This site on a PAS domain-containing protein from Dongia poses a mixed chemical problem. Nonpolar side chains lie among arginines, acidic residues and exposed backbone groups, so a binder has to cover greasy surface without stranding polar atoms away from water.

Target sequence: MEILLDIPLDQVQSPLIKQFHAYWESKKHGRAMPSWQDIDPGELRLLLPNMLVVGIEHDPFRVFYRLIGTRVVQFRNELTGRYLDEITEFPEAVRQDLAKEYQLVCSRRTPTFSKDFLSTKYGNTVTFFGSIFPLSSDGDTVDRCIAVEDYEGQNPEDIAPTETKRGYGRKTQGSP

Starting minibinder, 70 residues: DLLRALESDPDFPENLRAVVLEIAAQSPEAARRYARVNGERDPDEEIEDDEEIARRLRKAVKREFGYDDQ

Computed backbone of the complex, before any changes:
Amino acid sequence: MEILLDIPLDQVQSPLIKQFHAYWESKKHGRAMPSWQDIDPGELRLLLPNMLVVGIEHDPFRVFYRLIGTRVVQFRNELTGRYLDEITEFPEAVRQDLAKEYQLVCSRRTPTFSKDFLSTKYGNTVTFFGSIFPLSSDGDTVDRCIAVEDYEGQNPEDIAPTETKRGYGRKTQGSP
Amino acid sequence: DLLRALESDPDFPENLRAVVLEIAAQSPEAARRYARVNGERDPDEEIEDDEEIARRLRKAVKREFGYDDQ
């Protein structure tokens, strides 16, 4: 199954994402988007494990991973300190799809939501919800995004090894 | 040890403590990568001391969130 992109918020079955959406809206203060300076990590303690913070560059467009929460790391590769376009262990199609998702958020200046499907070692699929929220220091140009990914009670060890080509799943524990 | 070093600074803003603990929980290598990415120092410098990693991580996080290091 492929990711469902840009779904309506009312189709997002995630209390975490809805909580951050309300928080993000509360920080707009009449602007189109909050700035990074409006974000108080003390108010987000319970969300931090599920968050990613990325920097956005323009001309050319690039996504830079600045912070990745521990819950996200459990499900994904370690990406902190890397540009998306340089993560060559992801297939190019995956890098392009991720970049397009961020480009949509940056051009629209409103959040996007997603529903993804991952194969397990047991032959079934599980779902999780994703979201990307734009931030701007000048009120116009997006210069950061906060992503929130809700894996619910899923166990990262149950994710099928083949999902690593999609940017999920870690190398086996104890690998030298 | 890194977690202890990060928790032992009474002057560090409490609202940023969750951020530093989240980064450090990944690994000391993740903390070094974050400090290098957001710091002013040599990105290739090896850091072996948990207290120094903690100091640089706290400084990098304060800078990221707009706190000046006075």
């Amino acid at each position: 199954m492929e990711i469902l992109l840009d779904i309506p918020l009312d189709q997002v079955q995630s209390p975490l994402i809805k909580q951050f959406h309300a928080y993000w809206e509360s920080k707009k203060h009449g602007r189109a988007m909050p700035s990074w300076q409006d974000i108080d990590p003390g108010e987000l303690r319970l969300l931090l494990p599920n968050m990613l913070v990325v920097g956005i560059e323009h001309d050319p467009f690039r996504v830079f991973y600045r912070l990745i929460g521990t819950r996200v790391v459990q499900f994904r590769n370690e990406l902190t300190g890397r540009y998306l376009d340089e993560i060559t262990e992801f297939p190019e199609a995956v890098r392009q799809d991720l970049a397009k998702e961020y480009q949509l958020v940056c051009s629209r200046r409103t959040p996007t939501f997603s529903k993804d499907f991952l194969s397990t070692k047991y032959g079934n699929t599980v779902t999780f919800f994703g979201s990307i929220f734009p931030l701007s220091s000048d009120g116009d140009t997006v210069d950061r995004c906060i992503a929130v990914e809700d894996y619910e009670g899923q166990n990262p060890e149950d994710i099928a090894p083949t999902e690593t080509k999609r940017g999920y799943g870690r190398k086996t524990q104890g690998s030298p | 040890d890194l977690l202890r070093a990060l928790e032992s600074d009474p002057d560090f803003p409490e609202n940023l403590r969750a951020v530093v603990l989240e980064i450090a929980a990944q690994s000391p290598e993740a903390a070094r990568r974050y400090a290098r990415v957001n710091g002013e120092r040599d990105p290739d410098e090896e850091i072996e001391d948990d207290e120094e990693i903690a100091r640089r991580l706290r400084k990098a996080v304060k800078r990221e969130f707009g706190y000046d290091d006075q």

All structures and binding effects described here are computed, not measured. Each trial mutates the working design, the best binder so far, and is compared with it.

## Trial 1: Position 33

The first mutation is arginine 33 to alanine, in the binder's third helix, where the arginine forms a salt bridge with target Glu78. The change is predicted to be harmful and is dropped. The variant cannot be placed reliably on the target, but losing the charge pair is a plausible cause.

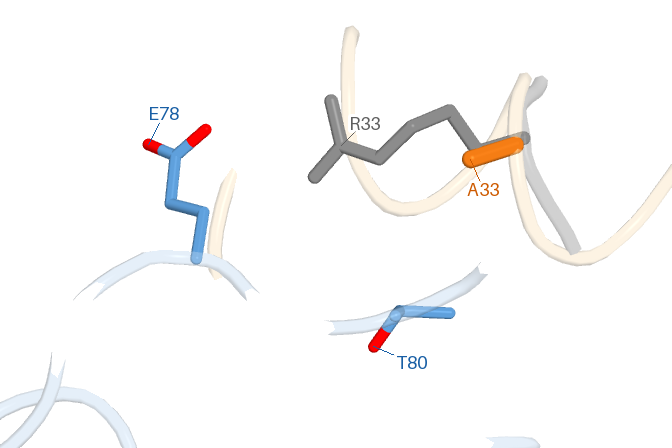
Arginine 33 to alanine, with the old side chain in gray, the new one in orange, and target Glu78 and Thr80 in blue. Dashes in these pictures mark polar contacts in a single prediction; the description keeps to bonds found in a majority of the models.

## Trial 2: Positions 23 and 33

Isoleucine 23 to lysine is paired with arginine 33 to leucine. Ile23, in the second helix, rests against target Leu67, while Arg33 pairs with target Glu78. Together the mutations are predicted to be very harmful, and neither is kept. No dependable binding arrangement emerges. A charge placed against leucine probably adds to the cost of removing the arginine.

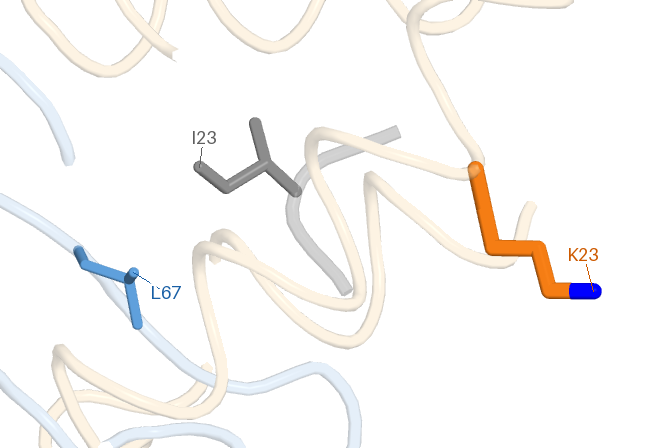
Isoleucine 23 to lysine beside target Leu67, with the variant overlaid on the earlier design's pose.

## Trial 3: Positions 22 and 26

This trial changes glutamate 22 to isoleucine and glutamine 26 to isoleucine. Glu22 lies against target Leu48, Pro49 and Gly69 and hydrogen bonds to the backbone and side chain of target Thr70. Gln26 hydrogen bonds to the target backbone at Ile68 and touches target Thr70 and Val73.

The pair is predicted to be harmful, so the starting design stands. The new contacts are uncertain, but isoleucine side chains cannot hydrogen bond, which suggests that nonpolar bulk alone does not satisfy this patch.

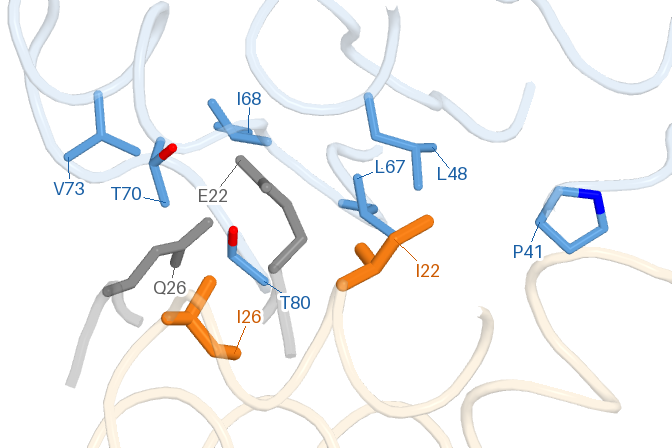
Glutamate 22 and glutamine 26 to isoleucine, overlaid on the earlier pose, with target Leu48, Ile68, Thr70 and Val73.

## Trial 4: Positions 26 and 37

Glutamine 26 to asparagine shortens the amide that reaches target Ile68, and valine 37 to alanine trims a side chain touching target Phe64. This combination is predicted to be helpful and becomes the working design.

Asn26 retains the glutamine's contacts and adds a hydrogen bond to target Glu78, while Ala37 still meets Phe64. The shorter amide may fit its polar partners better, although the two mutations' effects cannot be separated.

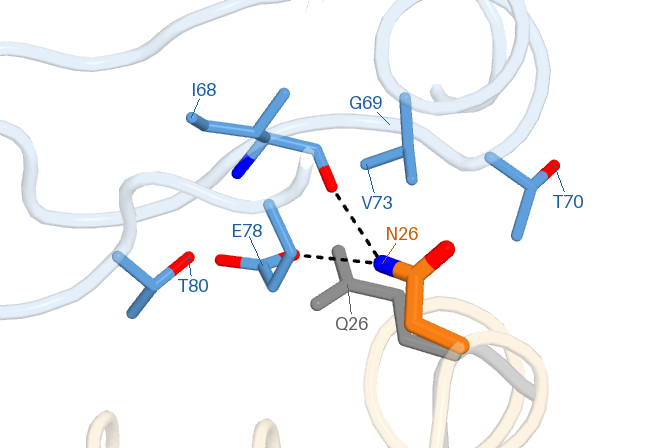
Glutamine 26 to asparagine among target Ile68, Thr70, Val73 and Glu78.

## Trial 5: Positions 18 and 33

Next come alanine 18 to asparagine and arginine 33 to glutamine. Ala18 touches target Arg45. Arg33, besides its salt bridge, now lies against target Thr80 and hydrogen bonds to its backbone. Predicted to be harmful, the pair is discarded. Asn18 still touches Arg45, but Gln33 only grazes Thr80, so the likelier cause is the loss of arginine's reach and charge.

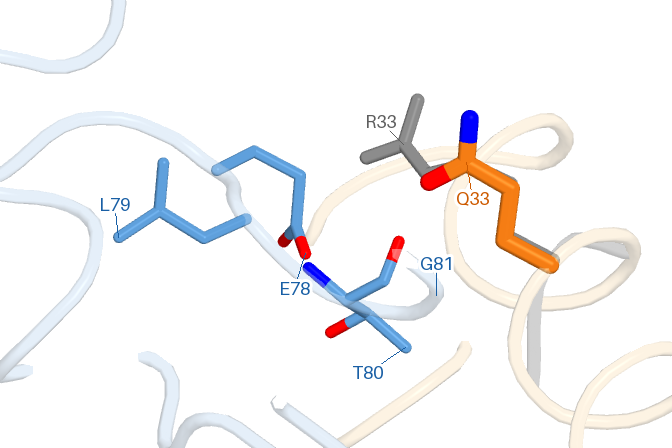
Arginine 33 to glutamine near target Glu78 and Thr80.

## Trial 6: Position 64

Glutamate 64 to leucine alters the fourth helix. The glutamate forms salt bridges with target Arg66 and Arg144, and meets target Trp36 through packing and a backbone hydrogen bond. The mutation is predicted to be harmful, and Glu64 stays.

Leucine preserves both Trp36 contacts but cannot pair with the arginines. Elsewhere, binder Arg33 loses its salt bridge and binder Val19 gains contact with target Leu48. The extra packing apparently does not repay the lost charge pairs.

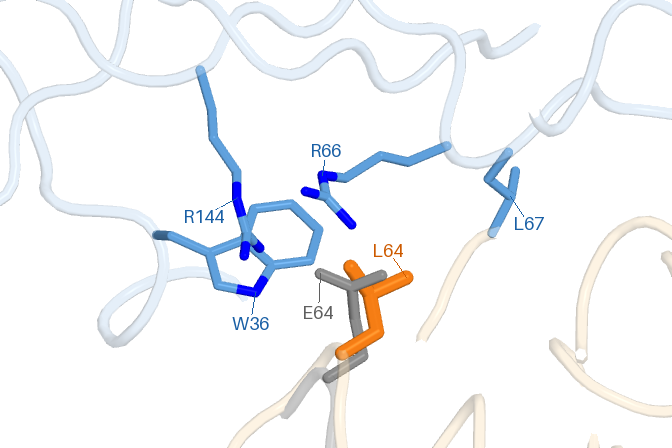
Glutamate 64 to leucine with target Trp36, Arg66 and Arg144.

## Trial 7: Positions 33 and 37

Arginine 33 to alanine returns, now with alanine 37 to valine. Arg33 engages target Glu78 and Thr80, and Ala37 touches target Phe64. The result is predicted to be harmful and is set aside. Ala33 keeps only the packing against Thr80, while Val37 reaches target Arg66 as well as Phe64. In light of trial 1, the missing polar contacts probably matter most.

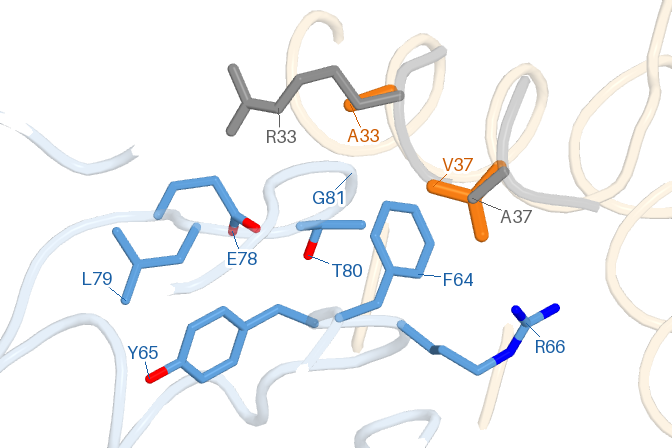
Alanine 37 to valine and arginine 33 to alanine, with target Phe64, Arg66, Glu78 and Thr80.

## Trial 8: Positions 30 and 64

Alanine 30 to tyrosine accompanies glutamate 64 to glutamine. Ala30 sits against target Glu78, and Glu64 bridges target Arg66 and Arg144. These mutations are predicted to be strongly harmful and are rejected. Without a trustworthy model of the complex, the reasons are tentative: tyrosine may crowd a space suited to a methyl group, and glutamine lacks the charge that complements the arginines.

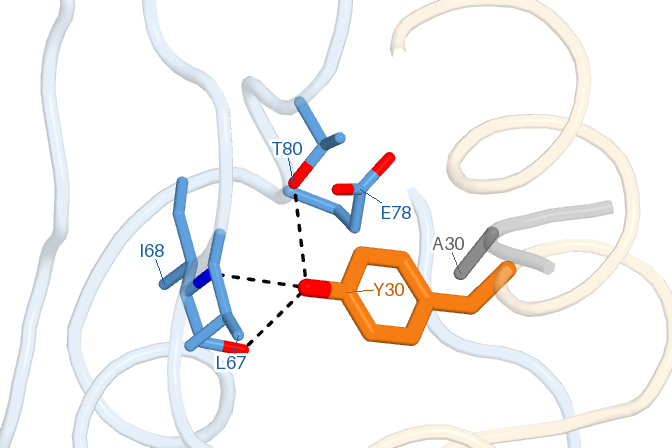
Alanine 30 to tyrosine near target Leu67, Ile68, Glu78 and Thr80.

## Trial 9: Positions 20 and 58

Valine 20 to alanine and arginine 58 to methionine affect the second and fourth helices, at positions with no lasting target contact. The pair is predicted to be helpful and is carried forward. Neither new residue engages the target, and binder Asn26 loses its hydrogen bond to target Glu78. The contacts do not explain the gain.

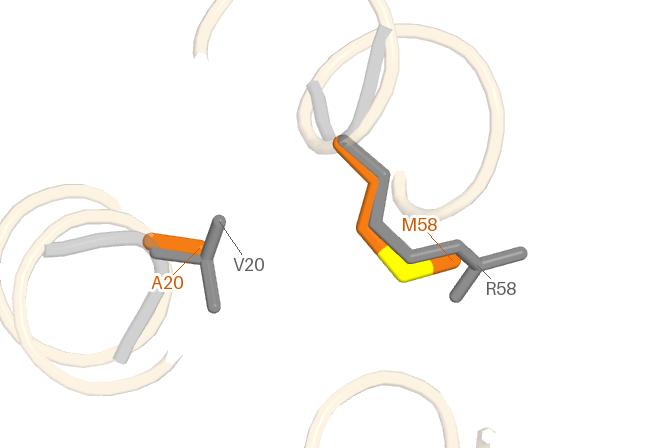
Valine 20 to alanine and arginine 58 to methionine, with no target residue near enough to draw.

## Trial 10: Positions 6 and 9

Leucine 6 to isoleucine, in the first helix, comes with aspartate 9 to glutamate, in a loop. Neither original residue consistently touches the target. These conservative mutations are predicted to be helpful, and both join the working design. The replacements also stay off the interface, leaving the cause unclear.

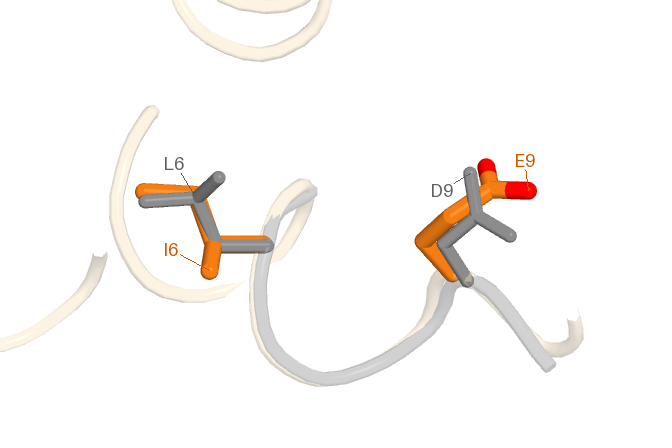
Leucine 6 to isoleucine and aspartate 9 to glutamate, with no target residue in drawing range.

## Trial 11: Positions 22 and 42

Glutamate 22 to aspartate shortens the side chain bonded to target Thr70, while aspartate 42 to alanine changes a loop residue with no regular target partner. The combination is predicted to be very harmful and is not retained.

Asp22 keeps both hydrogen bonds but no longer lies against target Leu48, Pro49 and Gly69. Glutamate's extra methylene seems to allow bonding and packing at once, though the loop mutation may also contribute.

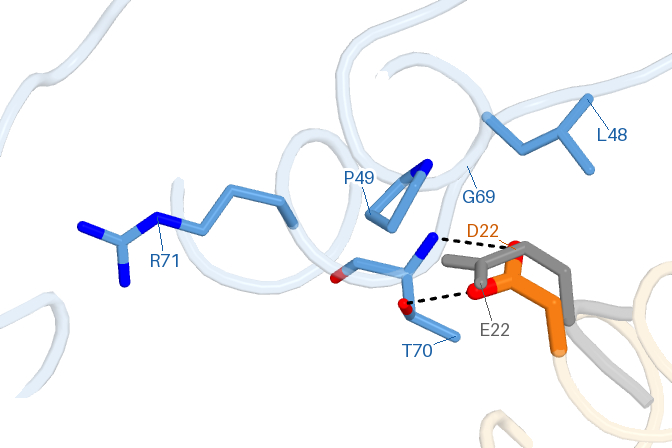
Glutamate 22 to aspartate with target Leu48, Pro49, Gly69 and Thr70.

## Trial 12: Position 41

Arginine 41 to leucine replaces a loop residue that has no persistent contact with the target. The mutation is predicted to be helpful and is adopted. Leu41 makes no such contact either, but binder Asn15 now packs against target Pro41, and binder Arg33 loses its hydrogen bond to target Thr80. An indirect shift in how the binder sits may be responsible.

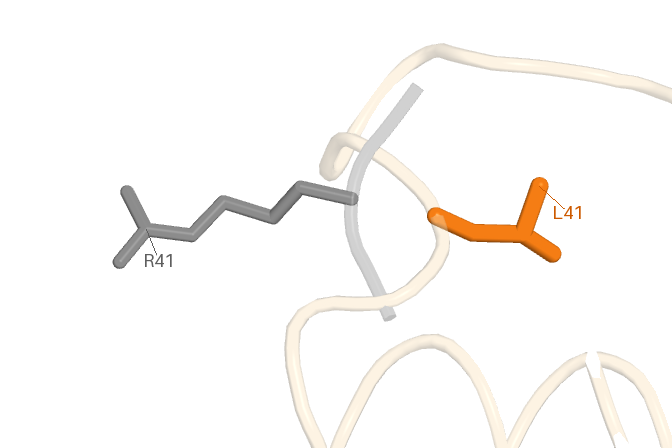
Arginine 41 to leucine, with no target residue close enough to show.

## Trial 13: Positions 14 and 22

Here the mutations are glutamate 14 to aspartate and glutamate 22 to proline. The backbone of Glu14 hydrogen bonds to target Arg45, and Glu22 holds its place against target Thr70. The pair is predicted to be severely harmful, so both glutamates remain.

Asp14 loses its contact, and Pro22 only brushes Thr70. Binder Asn15, Ile23 and Asn26 also lose interactions with target Pro41, Leu67 and Ile68, respectively. Proline lacks the backbone NH that a helix uses, so distortion of the second helix could explain such widespread losses.

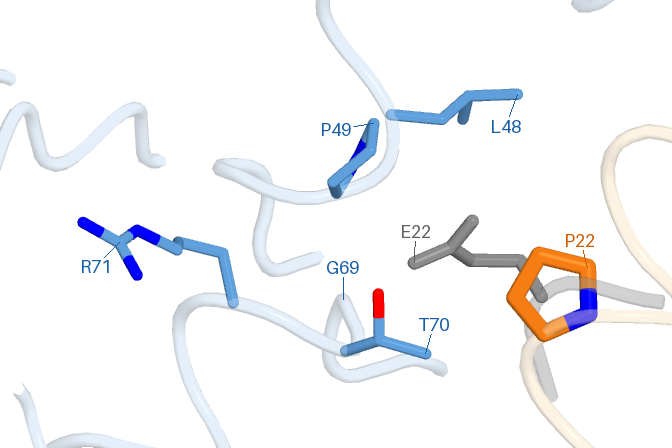
Glutamate 22 to proline with target Leu48, Pro49, Gly69 and Thr70.

## Trial 14: Positions 15 and 37

Asparagine 15 to arginine is combined with alanine 37 to glutamate. Asn15 hydrogen bonds to target Asp40 and touches target Pro41, while Ala37 meets target Phe64. This is predicted to be harmful, and the working design is unchanged.

Arg15 forms a salt bridge with Asp40, Glu37 packs against target Phe64 and Arg66, and binder Arg33 regains its lapsed bridge to target Glu78. However, position 15 leaves Pro41, and binder Glu14 loses its bond to target Arg45. Those losses, or the cost of stripping water from a carboxylate beside Phe64, may outweigh the new charge pairs.

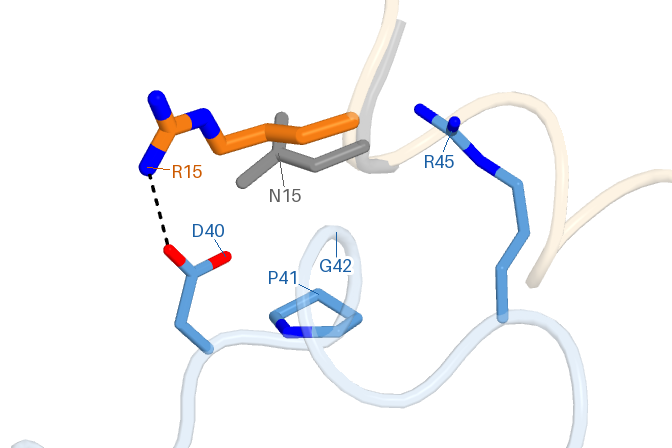
Asparagine 15 to arginine near target Asp40, Pro41, Gly42 and Arg45.

## Trial 15: Positions 18 and 65

Alanine 18 to arginine and phenylalanine 65 to tryptophan both add bulk. Ala18 lightly touches target Arg45 and Leu48, and Phe65 rests on target Trp36 and Pro41. The pair is predicted to be harmless but essentially neutral, and is not carried forward.

Arg18 packs more fully against the same neighbors, and Trp65 keeps the phenylalanine's partners. Binder Tyr67 gains contact with target Gln37, while binder Glu14 loses its backbone bond, so gains and losses may cancel.

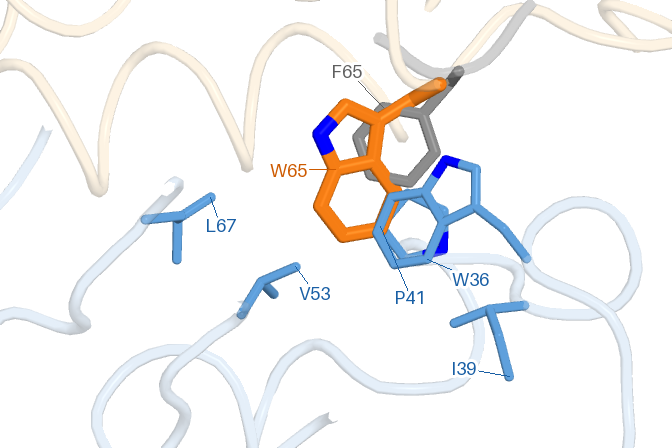
Phenylalanine 65 to tryptophan with target Trp36, Ile39, Pro41 and Leu67.

## What this target wants

The best design overall comes from trial 12, with a confidently modelled interface and predicted binding far better than at the start. It carries the new residues Ile6, Glu9, Ala20, Asn26, Ala37, Leu41 and Met58.

Final sequence: DLLRAIESEPDFPENLRAVALEIAANSPEAARRYARANGELDPDEEIEDDEEIARRLMKAVKREFGYDDQ

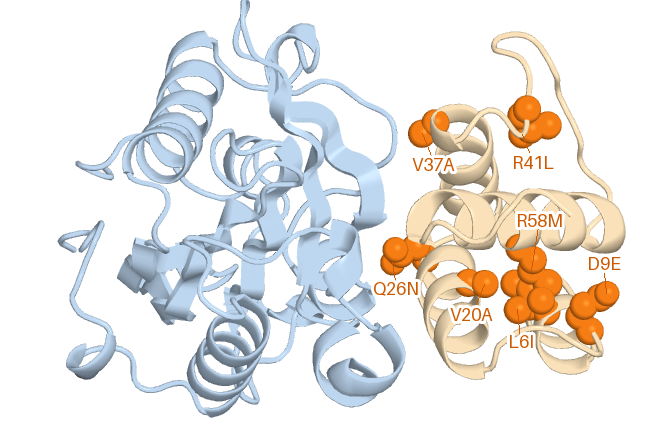
The final complex, with the target in pale blue, the binder in pale orange and side chains that differ from the start as orange spheres.

The predictions favor polar side chains of suitable length, surrounded by nonpolar packing. On the binder's second helix, this means glutamate at 22 to bond with target Thr70 while covering its neighbors, and an amide at 26 for the backbone of target Ile68. Binder Asn15, Val19 and Ile23 meet target Asp40, Pro41 and Leu67, respectively. On the fourth helix, a negative charge at 64 suits target Arg66 and Arg144, and an aromatic ring at 65 covers target Trp36 and Pro41.

On the third helix, the favored designs have alanine at 30 and 37, though neither position is tested alone, while binder Tyr34 and Asn38 contact target Arg66. Arginine is preferred at 33, perhaps for more than its charge: in the final model it lies against target Thr80, near the like-charged target Arg82, with no salt bridge.

The predictions argue against removing the charge at 64 or replacing Arg33. Less directly, through paired mutations, they disfavor aspartate, isoleucine or proline at 22, charges facing target Leu67 or Phe64, and bulk at 30. They also favor exploring beyond the interface, since five of the seven retained mutations make no lasting contact with the target.